# Editing a nanobody against a Streptomyces I36 peptidase inhibitor

A tyrosine, its ring flanked by valines and phenylalanines, marks a site built mostly of β-strands on the target, a family I36 peptidase inhibitor from Streptomyces. The binder is a 121-residue nanobody.

Target sequence: MKRTLSALLAATAAAAGLMIMPGSAEAAGGCKTMSAPGGGSAYVCKHYYSQGGGLYYGDFSVGSASSRVYAQAYYDGSVVTVTDRGGSTSGGFSDLAKFHVRVCNSGCSAWF

Starting nanobody: QVQLVESGGGLVQPGGSLRLSCAASGFTFSDYVMYWVRQPPGKGLEWVSGITANGGVTIYADSVEGRFTIIRDNDKKMVYLQMTSLKTEDTAVYYCAKGTKPTFGRDYDYEGQGTQVTVSS

Folding the sequences together gives this model.
């Protein structure tokens, strides 16, 4: 039996809630408005910290998404959809060599 | 037989903390994305958080960002929700839910009985 996760459409608040990790020096990354092929955009933030060994941890957010725009994350060879169309989210990652985000409508943007 | 058993709910004051636990059995736990969803009094289900099968990516609803942390332990077949800075609007029955694939999607196929969290002054 399946149930639809309509609640993956979180509130549309645009604020980038940065998680400050204890003992971290400085985060790399930033925020930008990303445009999707087919129209629309979303505001994407990503911040990451080295944990040594070529691996990273950090946080990300997607907000202010146009009604048809959804976002995907790349994490070390895997791709996951992290929002529904018009949705928002924030989240984290750890133990990754690479983490990227893109926005999609009729196609997908370059990875950020 | 897929089973998900939540525990750790209770009554807590605003600003307090709670950790919910979910024990999973009856499926290959490490193959599936896991979610926490909640149902506030008199309202429909609301997605709270998700974690990929290998634990590499987590996602949160805007309403809990910065306050809740989802954790999984694939060896023990457990999912946790660490909740801090609780607010009265966090009052709900919380459910652990099994996704249908290793990545985030729009559906889940099993949920537990739920555990009640009540935040009141």
């Amino acid at each position: 039996m399946k149930r639809t996760l309509s609640a993956l459409l979180a509130a549309t608040a645009a604020a980038a809630g940065l998680m400050i990790m204890p003992g971290s020096a400085e985060a790399a990354g930033g925020c930008k408005t990303m445009s999707a092929p087919g129209g629309g955009s979303a505001y994407v933030c990503k911040h990451y910290y080295s944990q040594g060994g070529g691996l990273y941890y950090g946080d990300f957010s997607v907000g202010s998404a146009s009604s048809r725009v959804y976002a995907q994350a790349y994490y070390d060879g895997s791709v996951v959809t992290v929002t529904d169309r018009g949705g928002s989210t924030s989240g984290g990652f750890s133990d990754l060599a690479k983490f990227h985000v893109r926005v999609c409508n009729s196609g997908c943007s370059a990875w950020f | 037989q897929v089973q998900l058993v939540e525990s750790g709910g209770g009554l807590v004051q605003p600003g307090g903390s709670l950790r919910l636990s979910c024990a999973a059995s009856g499926f290959t736990f490490s193959d599936y994305v896991m979610y926490w969803v909640r149902q506030p009094p008199g309202k429909g289900l609301e997605w709270v958080s998700g974690i990929t099968a290998n634990g590499g990516v987590t996602i949160y609803a805007d309403s809990v960002e910065g306050r809740f942390t989802i954790i999984r332990d694939n060896d023990k077949k457990m999912v946790y929700l660490q909740m801090t800075s609780l607010k009265t609007e966090d009052t709900a029955v919380y459910y652990c839910a099994k996704g249908t694939k290793p990545t985030f999607g729009r559906d889940y196929d099993y949920e537990g009985q739920g555990t009640q969290v009540t935040v009141s002054s």

All structures and outcomes here are computed predictions, not measurements. Numbering runs sequentially along each chain and follows no antibody scheme.

In the starting model, binder T52 and V57 rest against that tyrosine, target Y75, while binder T58 and Y60 pair backbones with target G92 and S90. This design is the first lead.

## T103Y

Problem: Binder T103, in the CDR3 loop, touches target V80. Is predicted binding enhanced by T103Y?

Solution: No, it is diminished, and the starting design remains the current lead. The mutant cannot be placed reliably on the target, so a poor fit for the bulky ring is only a guess.

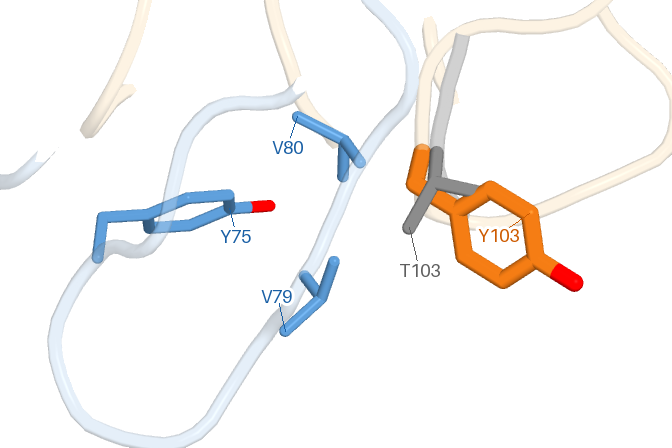
T103Y with target Y75, V79 and V80, showing the old side chain in gray, the new in orange and target residues in blue. Dashes in these pictures mark polar contacts in a single prediction; the text counts only contacts that most of the models share.

## V57A

Problem: Binder V57, in CDR2, nestles among target F60, Y75 and F99. What happens to binding with V57A?

Solution: It is predicted to weaken, so V57 stays. No dependable pose emerges, but alanine is probably too short to fill this aromatic cluster.

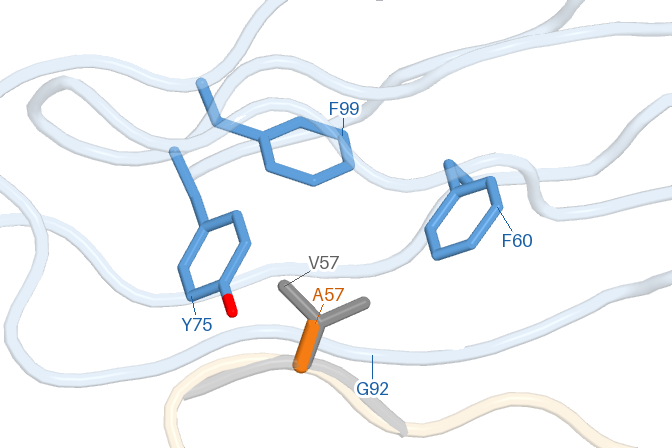
V57A with target F60, Y75, G92 and F99.

## T52V+G56A

Problem: In CDR2, binder T52 leans on target Y75, while G56 only grazes target Y75, G92, F93, S94 and L96. Should T52V+G56A be considered a gain-of-binding mutant?

Solution: Yes, the predicted gain is large, and it becomes the current lead. V52 still meets Y75, while A56 contacts L96 and forms a backbone hydrogen bond with S94. Valine may suit the ring better than polar threonine, and alanine may steady the loop, but neither edit can be credited separately.

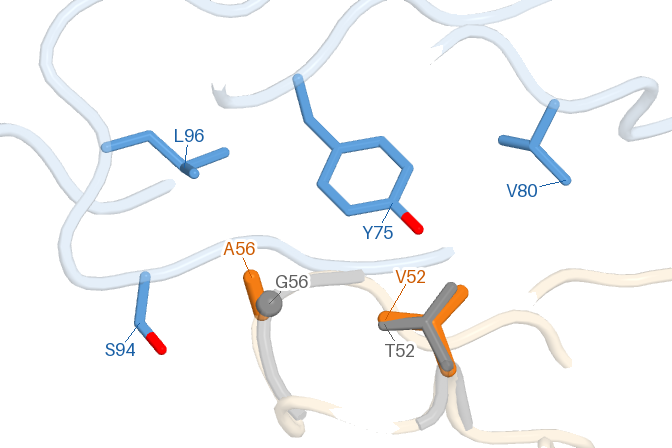
T52V+G56A with target Y75, V80, S94 and L96.

## A53P

Problem: Binder A53, in CDR2, has no lasting target contact. Say plainly whether A53P helps or harms binding.

Solution: It helps in the model and is carried forward. P53 merely brushes target Y75, while target V80 gains contact with binder V52 and loses it with binder T103. Proline may stiffen the loop in a shape that presents V52 well.

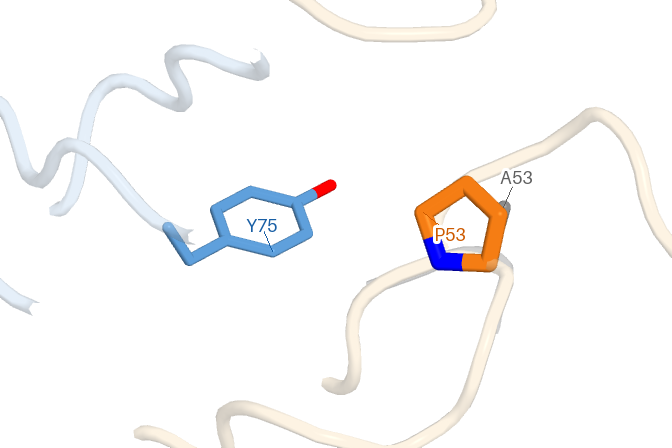
A53P with target Y75.

## G55R

Problem: Binder G55, in the same loop, makes no consistent contact with the target. Does G55R help or hurt?

Solution: It hurts predicted binding and is dropped. R55 finds no regular partner either, so contacts do not explain the loss. The loop may need glycine's backbone freedom.

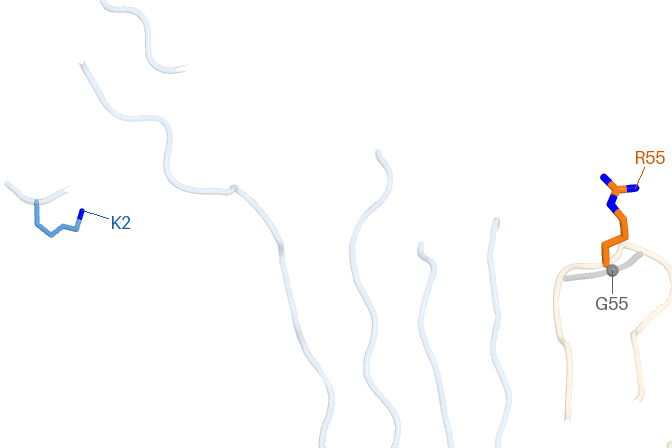
G55R with target K2.

## A56M

Problem: Binder A56 touches target L96 and bonds to the backbone of target S94. Does A56M make a better or a worse binder?

Solution: A worse one, by prediction, so A56 stays. M56 keeps both interactions and also reaches target D95. Holding a long, flexible, nonpolar chain beside a charged residue may cost more than the contact returns.

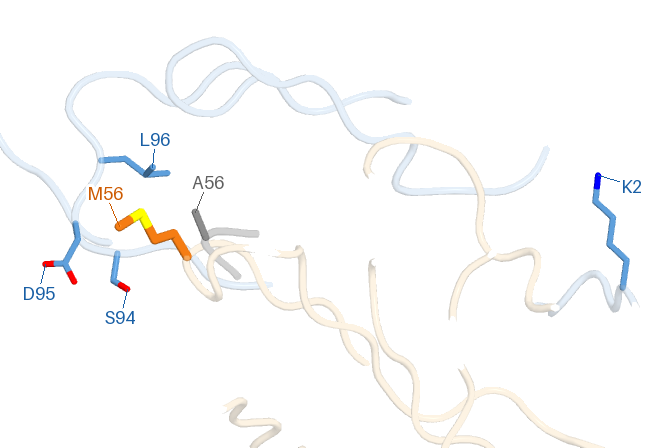
A56M with target K2, S94, D95 and L96.

## R106T

Problem: In the current lead, CDR3 residue R106 hydrogen-bonds to the backbone of target V82. Is binding enhanced by R106T?

Solution: No, computed binding is diminished, and R106 stays. T106 instead pairs backbones with target L5. Threonine probably lacks the reach to replace arginine's bond to V82.

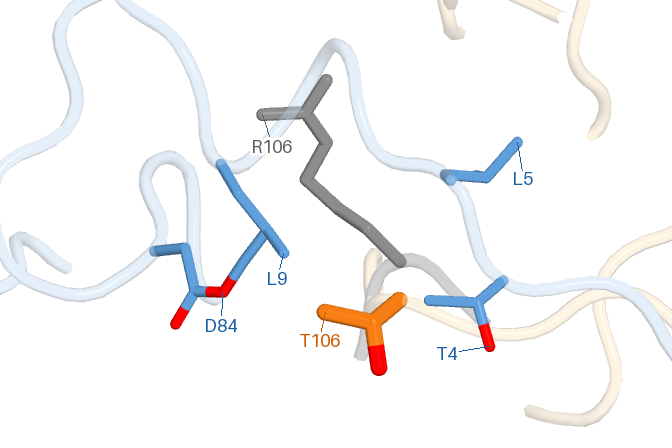
R106T with target T4, L5, L9 and D84.

## V52L+R106Q

Problem: Binder V52 sits against target Y75 and V80, and binder R106 bonds to target V82. What happens to binding with V52L+R106Q?

Solution: It becomes much weaker in the model, and neither edit is kept. L52 retains only Y75, and Q106 bonds to the backbone of target L5. The binder shifts: its W47 meets target L8 and L9, while its V57 leaves target F99 and its I59 leaves target F60. Disrupted aromatic packing is a plausible cause, though either edit could be responsible.

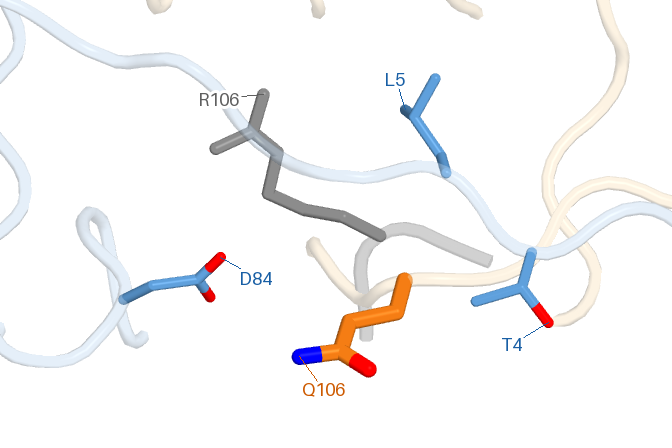
R106Q with target T4, L5 and D84.

## V52L+G55H

Problem: Binder V52 spans target Y75 and V80, whereas binder G55 has no regular partner. Should V52L+G55H count as a gain-of-binding mutant?

Solution: No, predicted binding falls sharply, and the current lead stands. L52 keeps both contacts, H55 hydrogen-bonds to target D95, and binder Y35 and R106 engage target L5. These contacts do not account for the loss; leucine's bulk, the missing glycine or both may strain the loop.

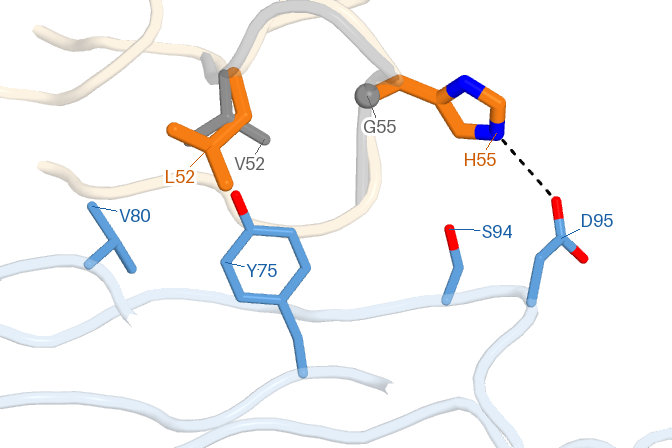
V52L+G55H with target Y75, V80, S94 and D95.

## T58Y

Problem: Binder T58, at the end of CDR2, pairs backbones with target G92. Put plainly, does T58Y help or harm?

Solution: Neither, really. Predicted binding is comparable, and T58 stays. In a shifted pose, Y58 keeps the bond and lies against target G92 and F93. The backbone pairing probably matters more here than the side chain.

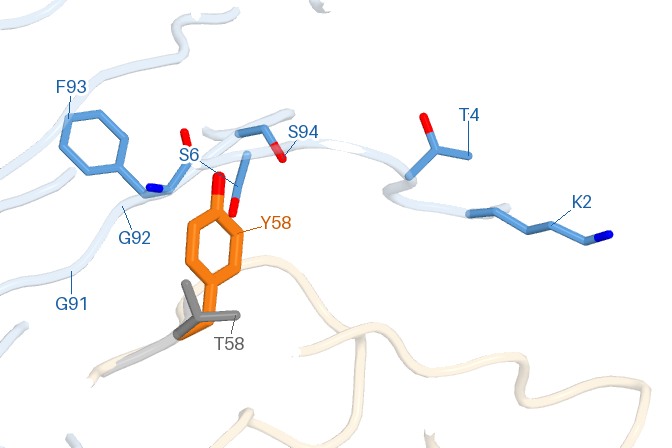
T58Y with target K2, T4, S6 and G91 through S94.

## A56P

Problem: Binder A56 offers its methyl group to target L96 and its backbone to target S94. Does A56P help or hurt?

Solution: It hurts modelled binding and is set aside. P56 preserves both interactions and adds target Y75, but the pose moves. As with methionine, something larger than alanine seems to fit less comfortably, and proline also constrains the backbone.

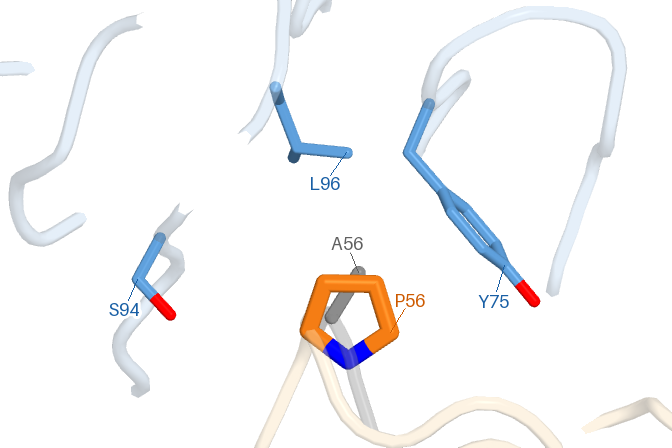
A56P with target Y75, S94 and L96.

## V52I

Problem: Binder V52 contacts target Y75 and V80. Would you expect V52I to give a better or a worse binder?

Solution: The prediction is a worse binder, so V52 stays. I52 holds Y75 but loses V80, and binder I59 parts from target F60. An extra carbon may be enough to unsettle the neighboring packing.

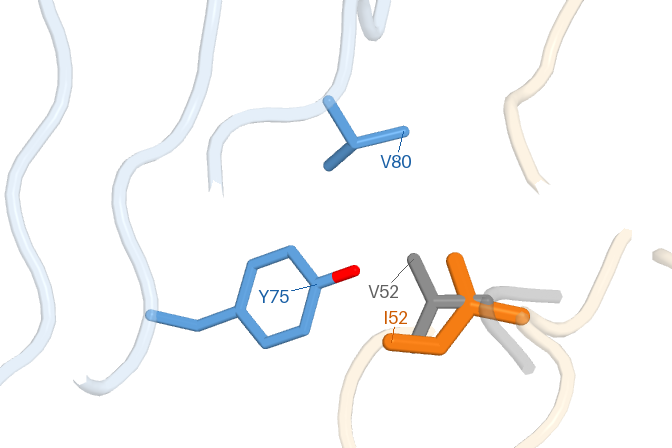
V52I with target Y75 and V80.

## R106A

Problem: Binder R106 donates a hydrogen bond to the backbone of target V82. Is binding enhanced by R106A?

Solution: No, it is expected to diminish, and the edit is discarded. A106 only skims target L5. As with threonine, losing arginine's long polar reach is the likely cost.

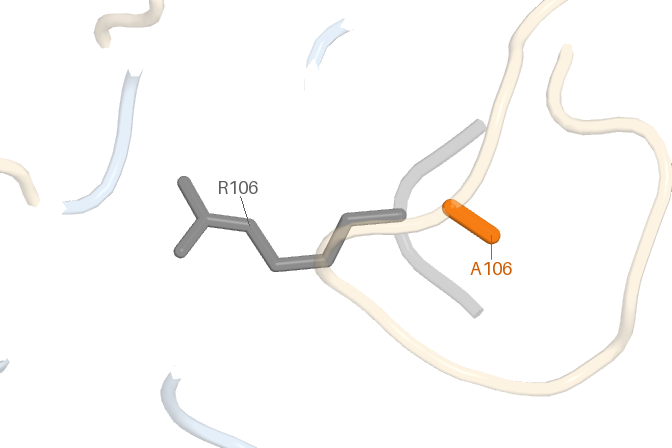
R106A, with no target residue near enough to draw.

## F104G

Problem: In the current lead, CDR3 residue F104 rests on target V79. What happens to binding if we go with F104G?

Solution: Predicted binding improves, and this mutant becomes the current lead. The pose shifts, and the backbone of G104 hydrogen-bonds to target T81. Shedding the ring and gaining flexibility may let CDR3 lie closer along this strand.

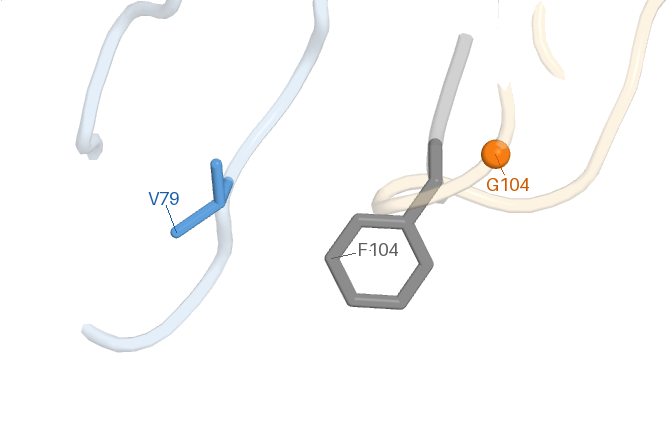
F104G with target V79.

## V52R+R106N

Problem: Binder V52 touches target Y75 and V80. Binder R106 now lies along target T81, V82 and T83, bonds to the V82 backbone and forms a salt bridge with target D84. Is V52R+R106N a gain-of-binding mutant?

Solution: No, the predicted loss is large, and both edits are rejected. The model gives no trustworthy pose. Arginine would bring charge to a hydrophobic patch and asparagine cannot form the salt bridge, but their separate effects are unknown.

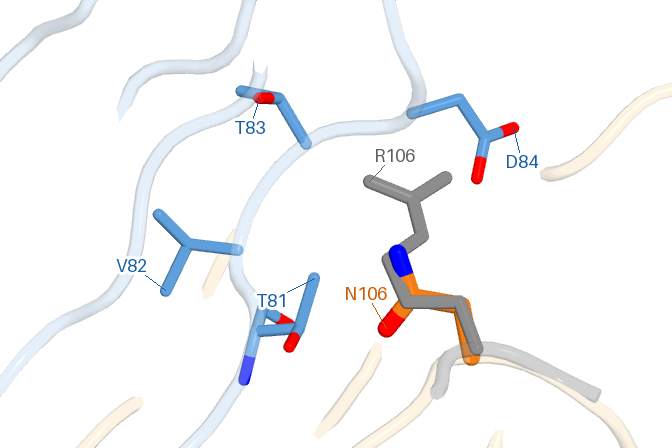
R106N with target T81, V82, T83 and D84.

## P102I

Problem: Binder P102, in CDR3, makes only glancing contact with target Y75 and V79. Say plainly whether P102I helps or harms.

Solution: Neither. Computed binding is about the same, and P102 stays. I102 has no persistent target contact, although the pose moves and the backbone of binder R106 gains a hydrogen bond to target D84. Position 102 appears peripheral.

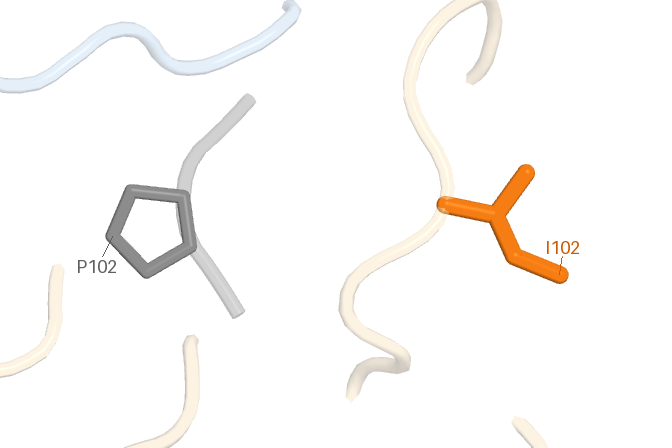
P102I, with no target residue near enough to draw.

## The resulting design

The best design overall is T52V+A53P+G56A+F104G, predicted to bind far better than the start through a confidently modelled interface.

Final nanobody: QVQLVESGGGLVQPGGSLRLSCAASGFTFSDYVMYWVRQPPGKGLEWVSGIVPNGAVTIYADSVEGRFTIIRDNDKKMVYLQMTSLKTEDTAVYYCAKGTKPTGGRDYDYEGQGTQVTVSS

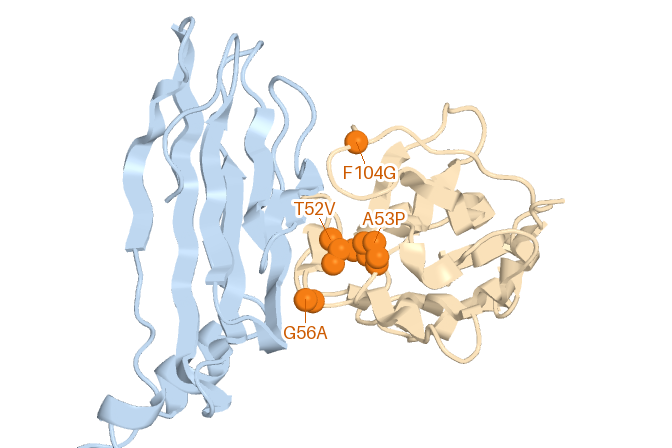
The final complex, with the target pale blue, the binder pale orange and side chains that differ from the start as orange spheres.

## What this target wants

The predictions favor compact hydrophobic side chains on the binder: V52 against target Y75 and V80, A56 against L96, V57 among F60, Y75 and F99, and I59 against F60 and V82. Binder P53 and G55 probably shape the supporting loop.

They also favor backbone hydrogen bonds along the target's strands, from binder A56, T58, Y60, T103 and G104 to target S94, G92, S90, V79 and T81 respectively. Glycine is preferred to phenylalanine at binder position 104, and position 106 suits a long, positive arginine that reaches target V82 and D84.

In the binder, the models argue against enlarging V52 or A56, shrinking V57, replacing G55 or R106, or placing tyrosine at 103. Added contacts alone do not ensure stronger predicted binding.